Client: The target is an LRAT domain-containing protein from Alphaproteobacteria: MNKSRRFMVMLRKNFRKRRYKTLRSPDVKPVVGCILKCDLGLLLEHTGVYIGDGKIVSLNRHSQIRVESPKTFFPPGTNPDSNRIYTACFEKTDVVLAAPIVAKRAKKHINEKTPYNVLFNNCHRFTCGCVTGNFENDVVSFAMLEEILHKNIAALKPKKSLWQKLKNFVLRRKEKPLPDRYNWRPVKFD

The starting minibinder is: MRRRIERILSRMSDRDAKDFIRLAVRIYKLYQKAAKKYGENSPITMGLAMALIVLLDILWRHKKAR

In silico complex, binder last:
Amino acid sequence: MNKSRRFMVMLRKNFRKRRYKTLRSPDVKPVVGCILKCDLGLLLEHTGVYIGDGKIVSLNRHSQIRVESPKTFFPPGTNPDSNRIYTACFEKTDVVLAAPIVAKRAKKHINEKTPYNVLFNNCHRFTCGCVTGNFENDVVSFAMLEEILHKNIAALKPKKSLWQKLKNFVLRRKEKPLPDRYNWRPVKFD
Amino acid sequence: MRRRIERILSRMSDRDAKDFIRLAVRIYKLYQKAAKKYGENSPITMGLAMALIVLLDILWRHKKAR
Repeated sequence: MNKSRRFMVMLRKNFRKRRYKTLRSPDVKPVVGCILKCDLGLLLEHTGVYIGDGKIVSLNRHSQIRVESPKTFFPPGTNPDSNRIYTACFEKTDVVLAAPIVAKRAKKHINEKTPYNVLFNNCHRFTCGCVTGNFENDVVSFAMLEEILHKNIAALKPKKSLWQKLKNFVLRRKEKPLPDRYNWRPVKFD
Repeated sequence: MRRRIERILSRMSDRDAKDFIRLAVRIYKLYQKAAKKYGENSPITMGLAMALIVLLDILWRHKKAR
């Protein structure tokens, strides 16, 4: 197989793998401090942070960190009616990767201006900053952001209230540990 | 910025990916030339950056899939 064919096989494998994960899962509701993405075509994505009440914070191509709606989260020239927004869930569960601190960091930066650069200062770099607290990170691509989510998965587990812990104890419920893996699920806003 | 891209590329040492790493380096050099000549936000420069991002994304996932 020549180098050009090898490249195309690699592209098909990566493209198919991502669509399979995103398209076959049932809808979930977003949680404050979860990561939201939309697909822009091929292997390009746009990401942001959910802050509740149908509001998404992301760095846009006009160098602004802005509050977006589910419709305006899609960059101009995309068709939101045929495209979906996704969030990360623990594998084989409906539990969304989220933490209140991620939303807090995103809110802190609303209306800030920062020089947008598709390669060196894009939406994924901002999203990584919200997840990790380090906005001077080296994230360039969505795949790198996915690795950041994987490395920080313990911090993105829901915390149980004292009432929930007591209820589980009284009912003798032994909860399964959440897996260390996640997948992307379509989001239903309400 | 150049150092960030070079550091990312150095993490990809798979033999099957070596030709694609060389391609990524060539695209990055074209991006640098286009950015200097046309500006970072020109359509040509942004197209090269997007192509590079797609290639880096594929190589990163290939590394993890091993």

Consultant: Every structure and binding outcome here is computed, and none is measured.

Client: The first candidate is E40D. The binder's Glu40, in a loop, hydrogen-bonds to the target's Asn117. What happens?

Consultant: Predicted affinity is essentially unchanged, so the starting design stays. The shorter Asp40 only grazes Asn117, which suggests the hydrogen bond contributes little.

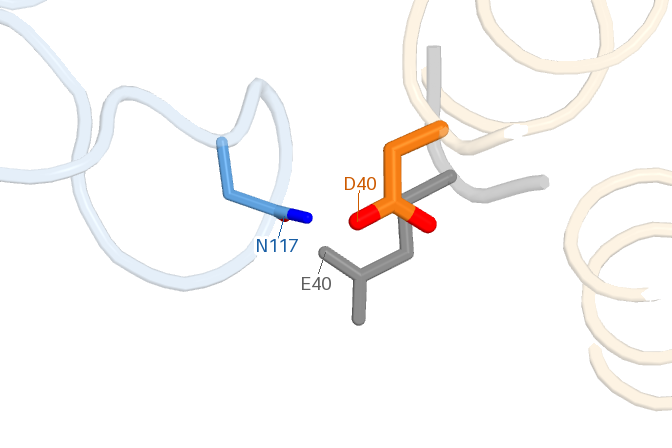
E40D beside the target's Asn117, with the old side chain gray, the new one orange and target residues blue. The close-ups each come from a single predicted structure, whose polar contacts are dashed; the text follows the consensus of the predictions, so the two can differ.

Client: What about A49G+I58M, both in binder helix 3? Ala49 rests on the target's Leu119, and Ile58 on its Met10, Leu11, Asn14 and Leu43.

Consultant: That gives a large predicted gain and becomes the best design so far. Gly49 only brushes the target's Val118 and Leu119, while Met58 lies against its Phe7, Met10 and Leu11. The binder's Ile53 also reaches the target's Leu44. Flexible methionine may fit this hydrophobic patch better, or glycine may let the helix settle closer; their effects cannot be separated.

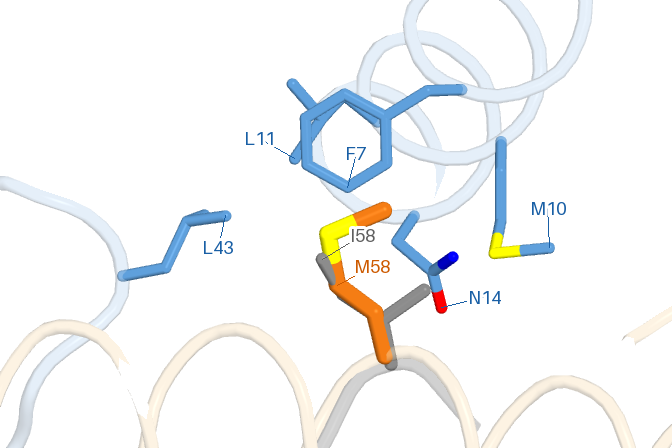
I58M with the target's Phe7, Met10, Leu11, Asn14 and Leu43.

Client: Building on that, D19E+R61F? Asp19, in binder helix 2, touches the target's Lys3 and forms a salt bridge with its Arg6. Arg61, in helix 3, contacts the target's Asn14 and Ala143 and pairs with Glu146, though near the like-charged Arg18.

Consultant: Predicted affinity decreases, so neither change is kept. Glu19 has no stable contact, and Phe61 retains only Ala143. The binder shifts, and its Arg4 leaves the target's Phe120. Phenylalanine cannot pair with Glu146, which may matter, but the shift complicates any explanation.

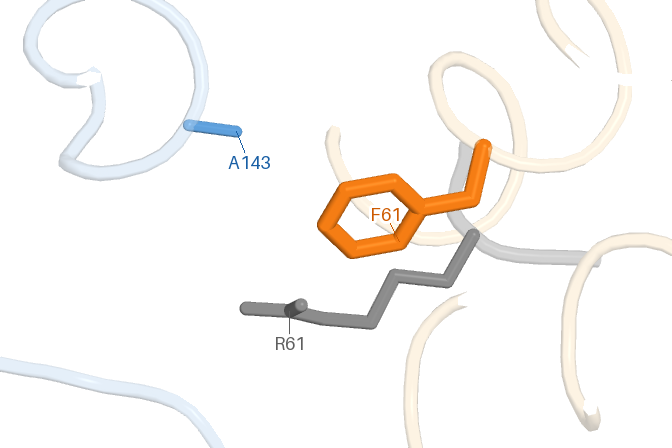
R61F and the target's Ala143, with the old binder overlaid on the new pose.

Client: And M1W+E40T? The binder's Met1 sits against the target's Phe120, and Glu40 has its hydrogen bond to Asn117.

Consultant: The pair brings a predicted loss and is dropped. Trp1 still meets Phe120, and Thr40 hardly reaches Asn117. Binder helix 1 loses interactions with the target's Phe120, Asp138 and Met144. Since E40D gave up the same hydrogen bond harmlessly, I suspect the bulky tryptophan disturbs that helix.

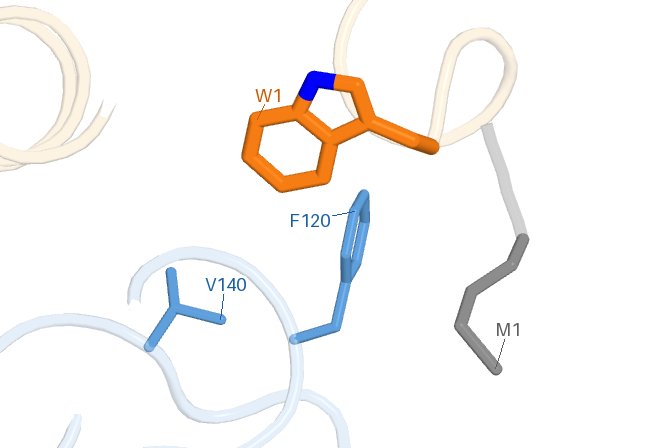
M1W near the target's Phe120 and Val140, with the old binder overlaid on the new pose.

Client: How does G49W+W60Y fare? The binder's Gly49 skims the target's Val118 and Leu119. Trp60, further along helix 3, covers the target's Ala143, Met144 and Glu147 and hydrogen-bonds to that glutamate.

Consultant: Predicted affinity decreases sharply, and the candidate is discarded. No reliable binding arrangement emerges, so new contacts are unknown. Tryptophan may be too large for position 49, and tyrosine may cover less of the surface at 60.

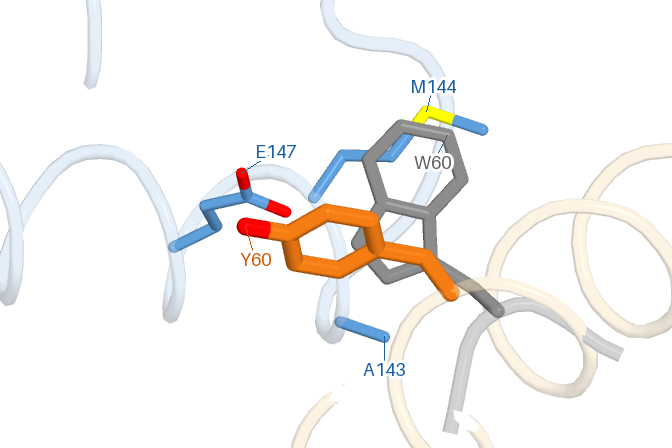
W60Y with the target's Ala143, Met144 and Glu147, the variant overlaid on the earlier pose.

Client: Next is I8V+Y31R+M50I, one change in each binder helix. Ile8 touches the target's Val140 and Met144, Tyr31 hydrogen-bonds to its Asn117 and leans on Leu119, and Met50 meets its Leu44.

Consultant: The predicted loss is large, so none carries forward. The binder cannot be placed with confidence. Three hydrophobic contacts are altered at once, and putting a charge beside Leu119 could be costly, but no single change can be blamed.

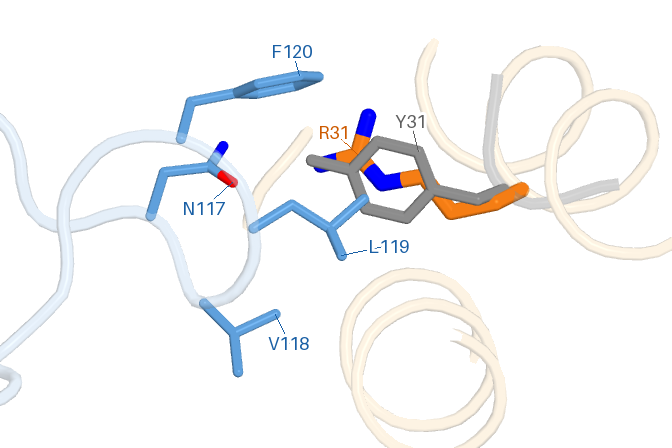
Y31R with the target's Asn117, Val118, Leu119 and Phe120.

Client: What of I8L+D19S? The binder's Ile8 spans the target's Val140 and Met144, while Asp19 engages its Lys3 and Arg6.

Consultant: Predicted affinity decreases, and the best design so far stands. Leu8 keeps Met144 but not Val140, and Ser19 makes no lasting contact. Isoleucine's branching may suit that spot better, although the serine could also be responsible.

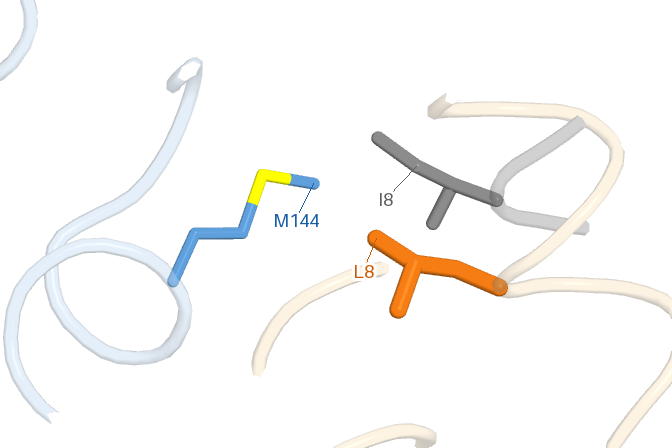
I8L and the target's Met144, with the old binder overlaid on the new pose.

Client: Then V54R+L55N, in binder helix 3? Val54 nestles against the target's Leu43 and Leu44, and Leu55 against its Phe7.

Consultant: A large predicted loss rules this candidate out. There is no dependable complex to inspect. Burying a charge and an amide against these hydrophobic residues would probably strip them of water without supplying polar partners.

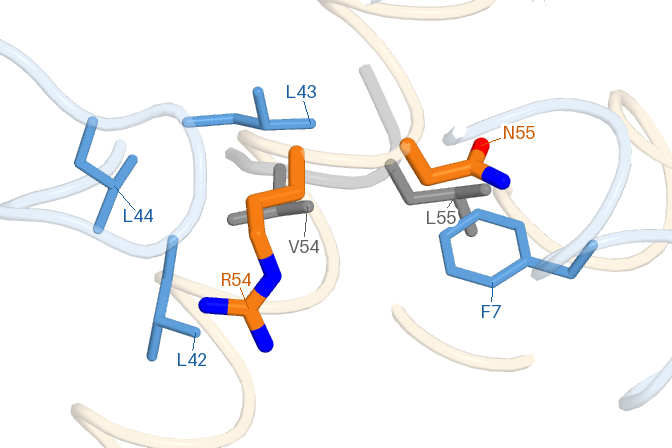
V54R+L55N with the target's Phe7, Leu42, Leu43 and Leu44.

Client: And I8E+D57G? The binder's Ile8 contacts the target's Val140 and Met144. Asp57, in helix 3, hydrogen-bonds to the target's Ser141 and the backbone of Ala143, close to the like-charged Glu45.

Consultant: Here predicted affinity decreases steeply, and both changes are rejected. The binder's position is too uncertain to give contacts. Glutamate would bring charge to a hydrophobic spot, while glycine removes the hydrogen-bonding side chain and may loosen the helix. Either could account for it.

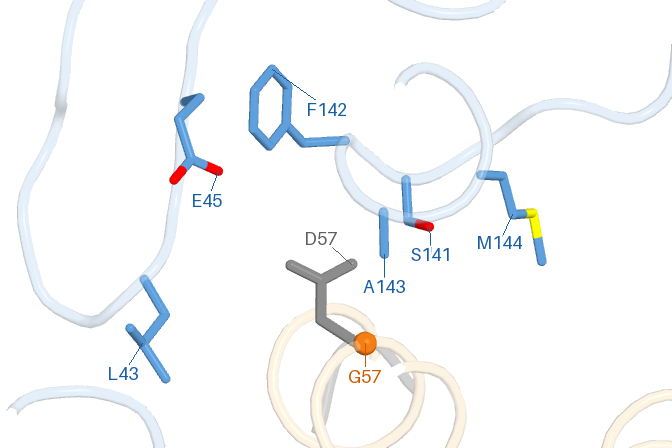
D57G with the target's Leu43, Glu45, Ser141, Phe142, Ala143 and Met144.

Client: What about R4K+D19P+H62F? Arg4, in binder helix 1, hydrogen-bonds to the target's backbone at Phe120 and Asn137 and forms a salt bridge with Asp138, near the like-charged Arg125. Asp19 engages the target's Lys3 and Arg6, and His62, in helix 3, touches its Met10.

Consultant: Predicted affinity increases, making this the best design so far. Lys4 gives up those polar bonds but lies along the target's Phe120, Asp138 and Val140. Pro19 just grazes the target's Ser4, Phe62 contacts its Phe7 and Met10, and the binder's Phe20 gains the target's Ser4 and Met8. Broader hydrophobic contact may explain the result, and proline often suits the start of a helix, but the credit cannot be divided. Asp19's salt bridge appears dispensable.

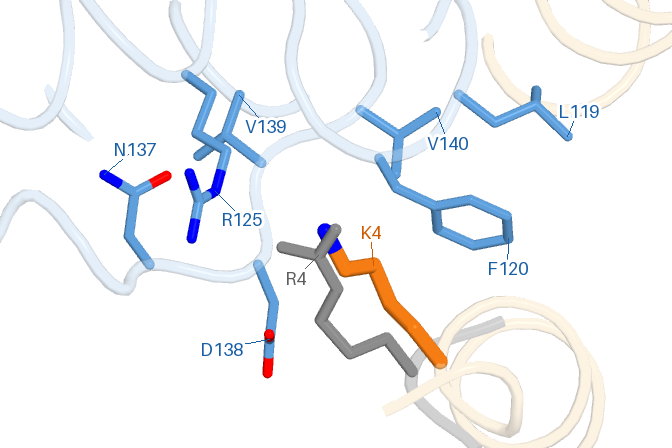
R4K with the target's Leu119, Phe120, Arg125, Asn137, Asp138, Val139 and Val140.

Client: On that design, what does M50I do alone? The binder's Met50 rests on the target's Leu44.

Consultant: It produces a predicted loss, so methionine stays. Ile50 scarcely reaches the target's Leu44 and Val118. The binder's Val54 loses the target's Leu43, and Ile53 trades the target's Leu44 for Val140. A shorter, branched side chain seems to unsettle the packing along helix 3.

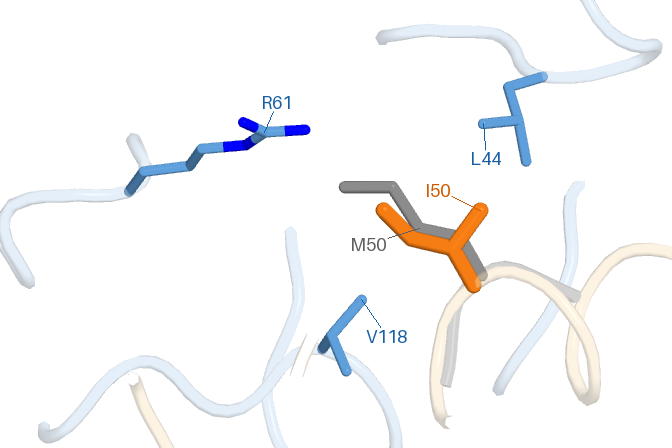
M50I with the target's Leu44, Arg61 and Val118.

Client: Next, Y28E+E40D. Tyr28, in binder helix 2, lies against the target's Leu119 and Phe120, and Glu40 hydrogen-bonds to its Asn117.

Consultant: The result is a large predicted loss, and the pair is set aside. Glu28 finds no consistent partner, Asp40 only grazes Asn117, and the binder's Leu59 loses the target's Phe7. E40D was neutral in the starting design, so the likely cause is replacing an aromatic ring with a charge beside two hydrophobic residues.

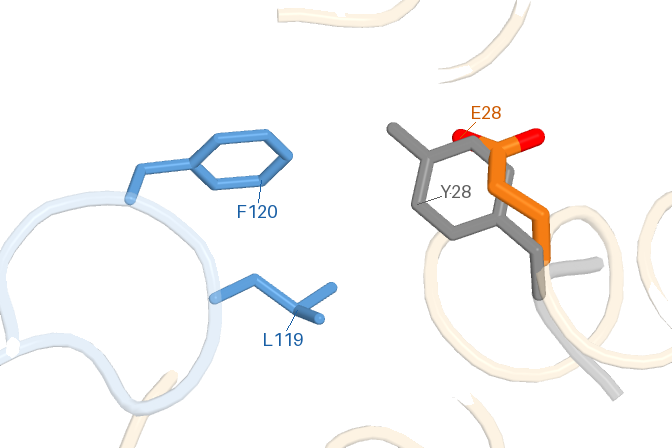
Y28E with the target's Leu119 and Phe120.

Client: How about D16E+M46Q? The binder's Asp16, in a loop, touches the target's Lys3. Met46, in helix 3, lightly brushes the target's Arg61, Tyr116 and Val118.

Consultant: Predicted affinity holds about level, and neither change is adopted. Glu16 keeps Lys3 and adds a salt bridge with the target's Arg6, while Gln46 only skims Val118. The bridge may be worth little, or the glutamine may offset it.

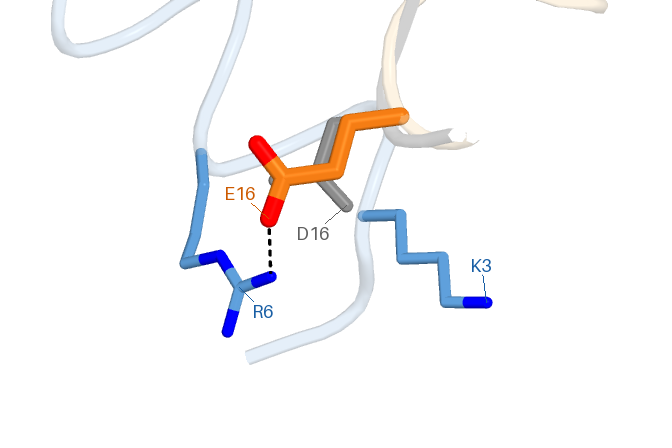
D16E with the target's Lys3 and Arg6.

Client: And D16E+I53V? The binder's Asp16 touches the target's Lys3, while Ile53, in helix 3, contacts its Leu44, Val118, Leu119 and Ser141.

Consultant: This brings a predicted gain and is now the best design so far. Glu16 again pairs with the target's Arg6, and Val53 keeps those contacts except Leu119. The previous candidate hints that valine matters, perhaps by easing crowding, but neither change is tested alone.

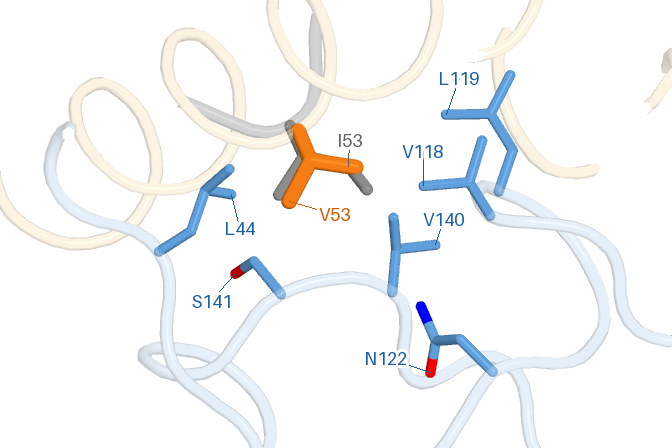
I53V with the target's Leu44, Val118, Leu119, Asn122, Val140 and Ser141.

Client: What about E16P+P19I+E40L? The binder's Glu16 engages the target's Lys3 and Arg6, Pro19 grazes its Ser4, and Glu40 hydrogen-bonds to its Asn117.

Consultant: Predicted affinity decreases, so all three are dropped. Neither Pro16 nor Ile19 holds a contact, and Leu40 hardly meets Asn117. Losing the salt bridge may contribute, as may reshaping the entry to helix 2 by moving the proline.

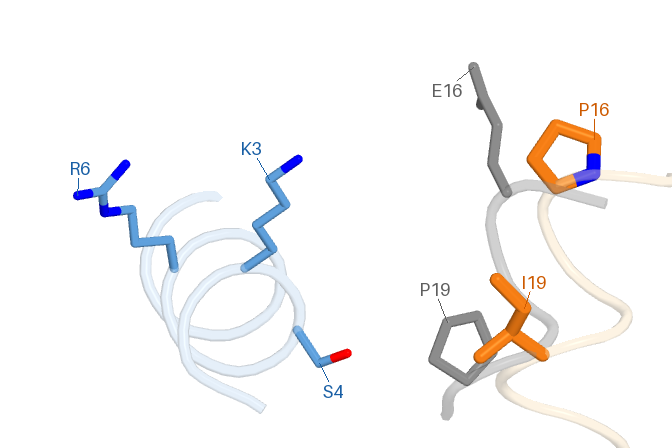
E16P+P19I with the target's Lys3, Ser4 and Arg6.

Client: And A17T? Ala17, early in binder helix 2, touches the target's Phe7.

Consultant: Predicted affinity increases, and the change is kept. Thr17 has no persistent contact with the target, so the contacts do not explain the gain.

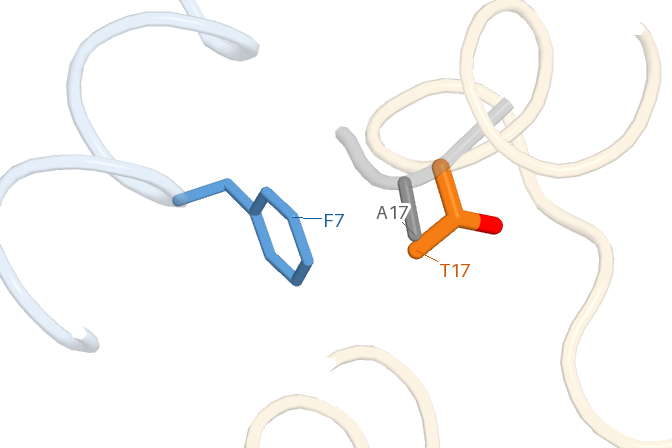
A17T beside the target's Phe7.

Client: Which design is best overall?

Consultant: The one carrying R4K+D16E+A17T+D19P+A49G+I53V+I58M+H62F, with a confidently modelled interface and a large predicted gain over the start: MRRKIERILSRMSDRETKPFIRLAVRIYKLYQKAAKKYGENSPITMGLGMALVVLLDMLWRFKKAR

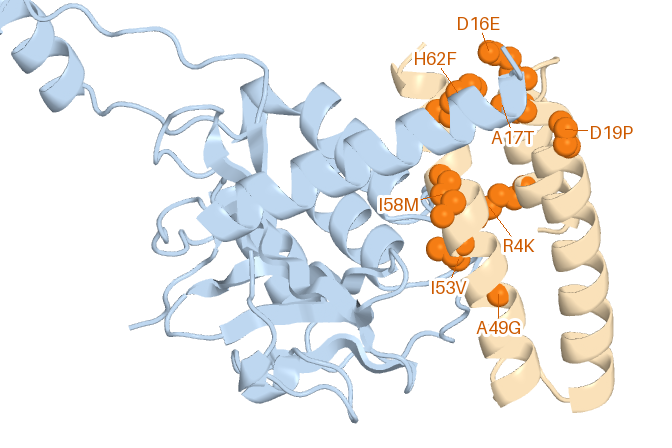
The whole final complex, target pale blue and binder pale orange, with side chains that differ from the start as orange spheres.

Client: So what does this target want from a binder?

Consultant: The predictions favor hydrophobic coverage of three areas. The target's Phe7, Met10 and Leu11 take the binder's Phe20, Met58, Leu59 and Phe62. The target's Leu43 and Leu44 suit a long, flexible Met50 and compact valines at 53 and 54. Its Leu119 and Phe120 take the binder's Ile5, Leu52 and aromatic Tyr28 and Tyr31, with a tiny residue nearby at 49.

Beside these, the favored designs keep Ile8 and Trp60 on the target's Met144, Asp57 hydrogen-bonded to its Ser141 and Ala143, and Arg61 and Glu16 paired with its Glu146 and Arg6. The polar bonds of binder positions 4, 19 and 40 look expendable.

The predictions argue against charged or polar replacements at binder positions 8, 28, 31, 54 and 55, tryptophan at 1 or 49, isoleucine at 50 and glycine at 57. Of these, only M50I is tested alone, so the others are less certain.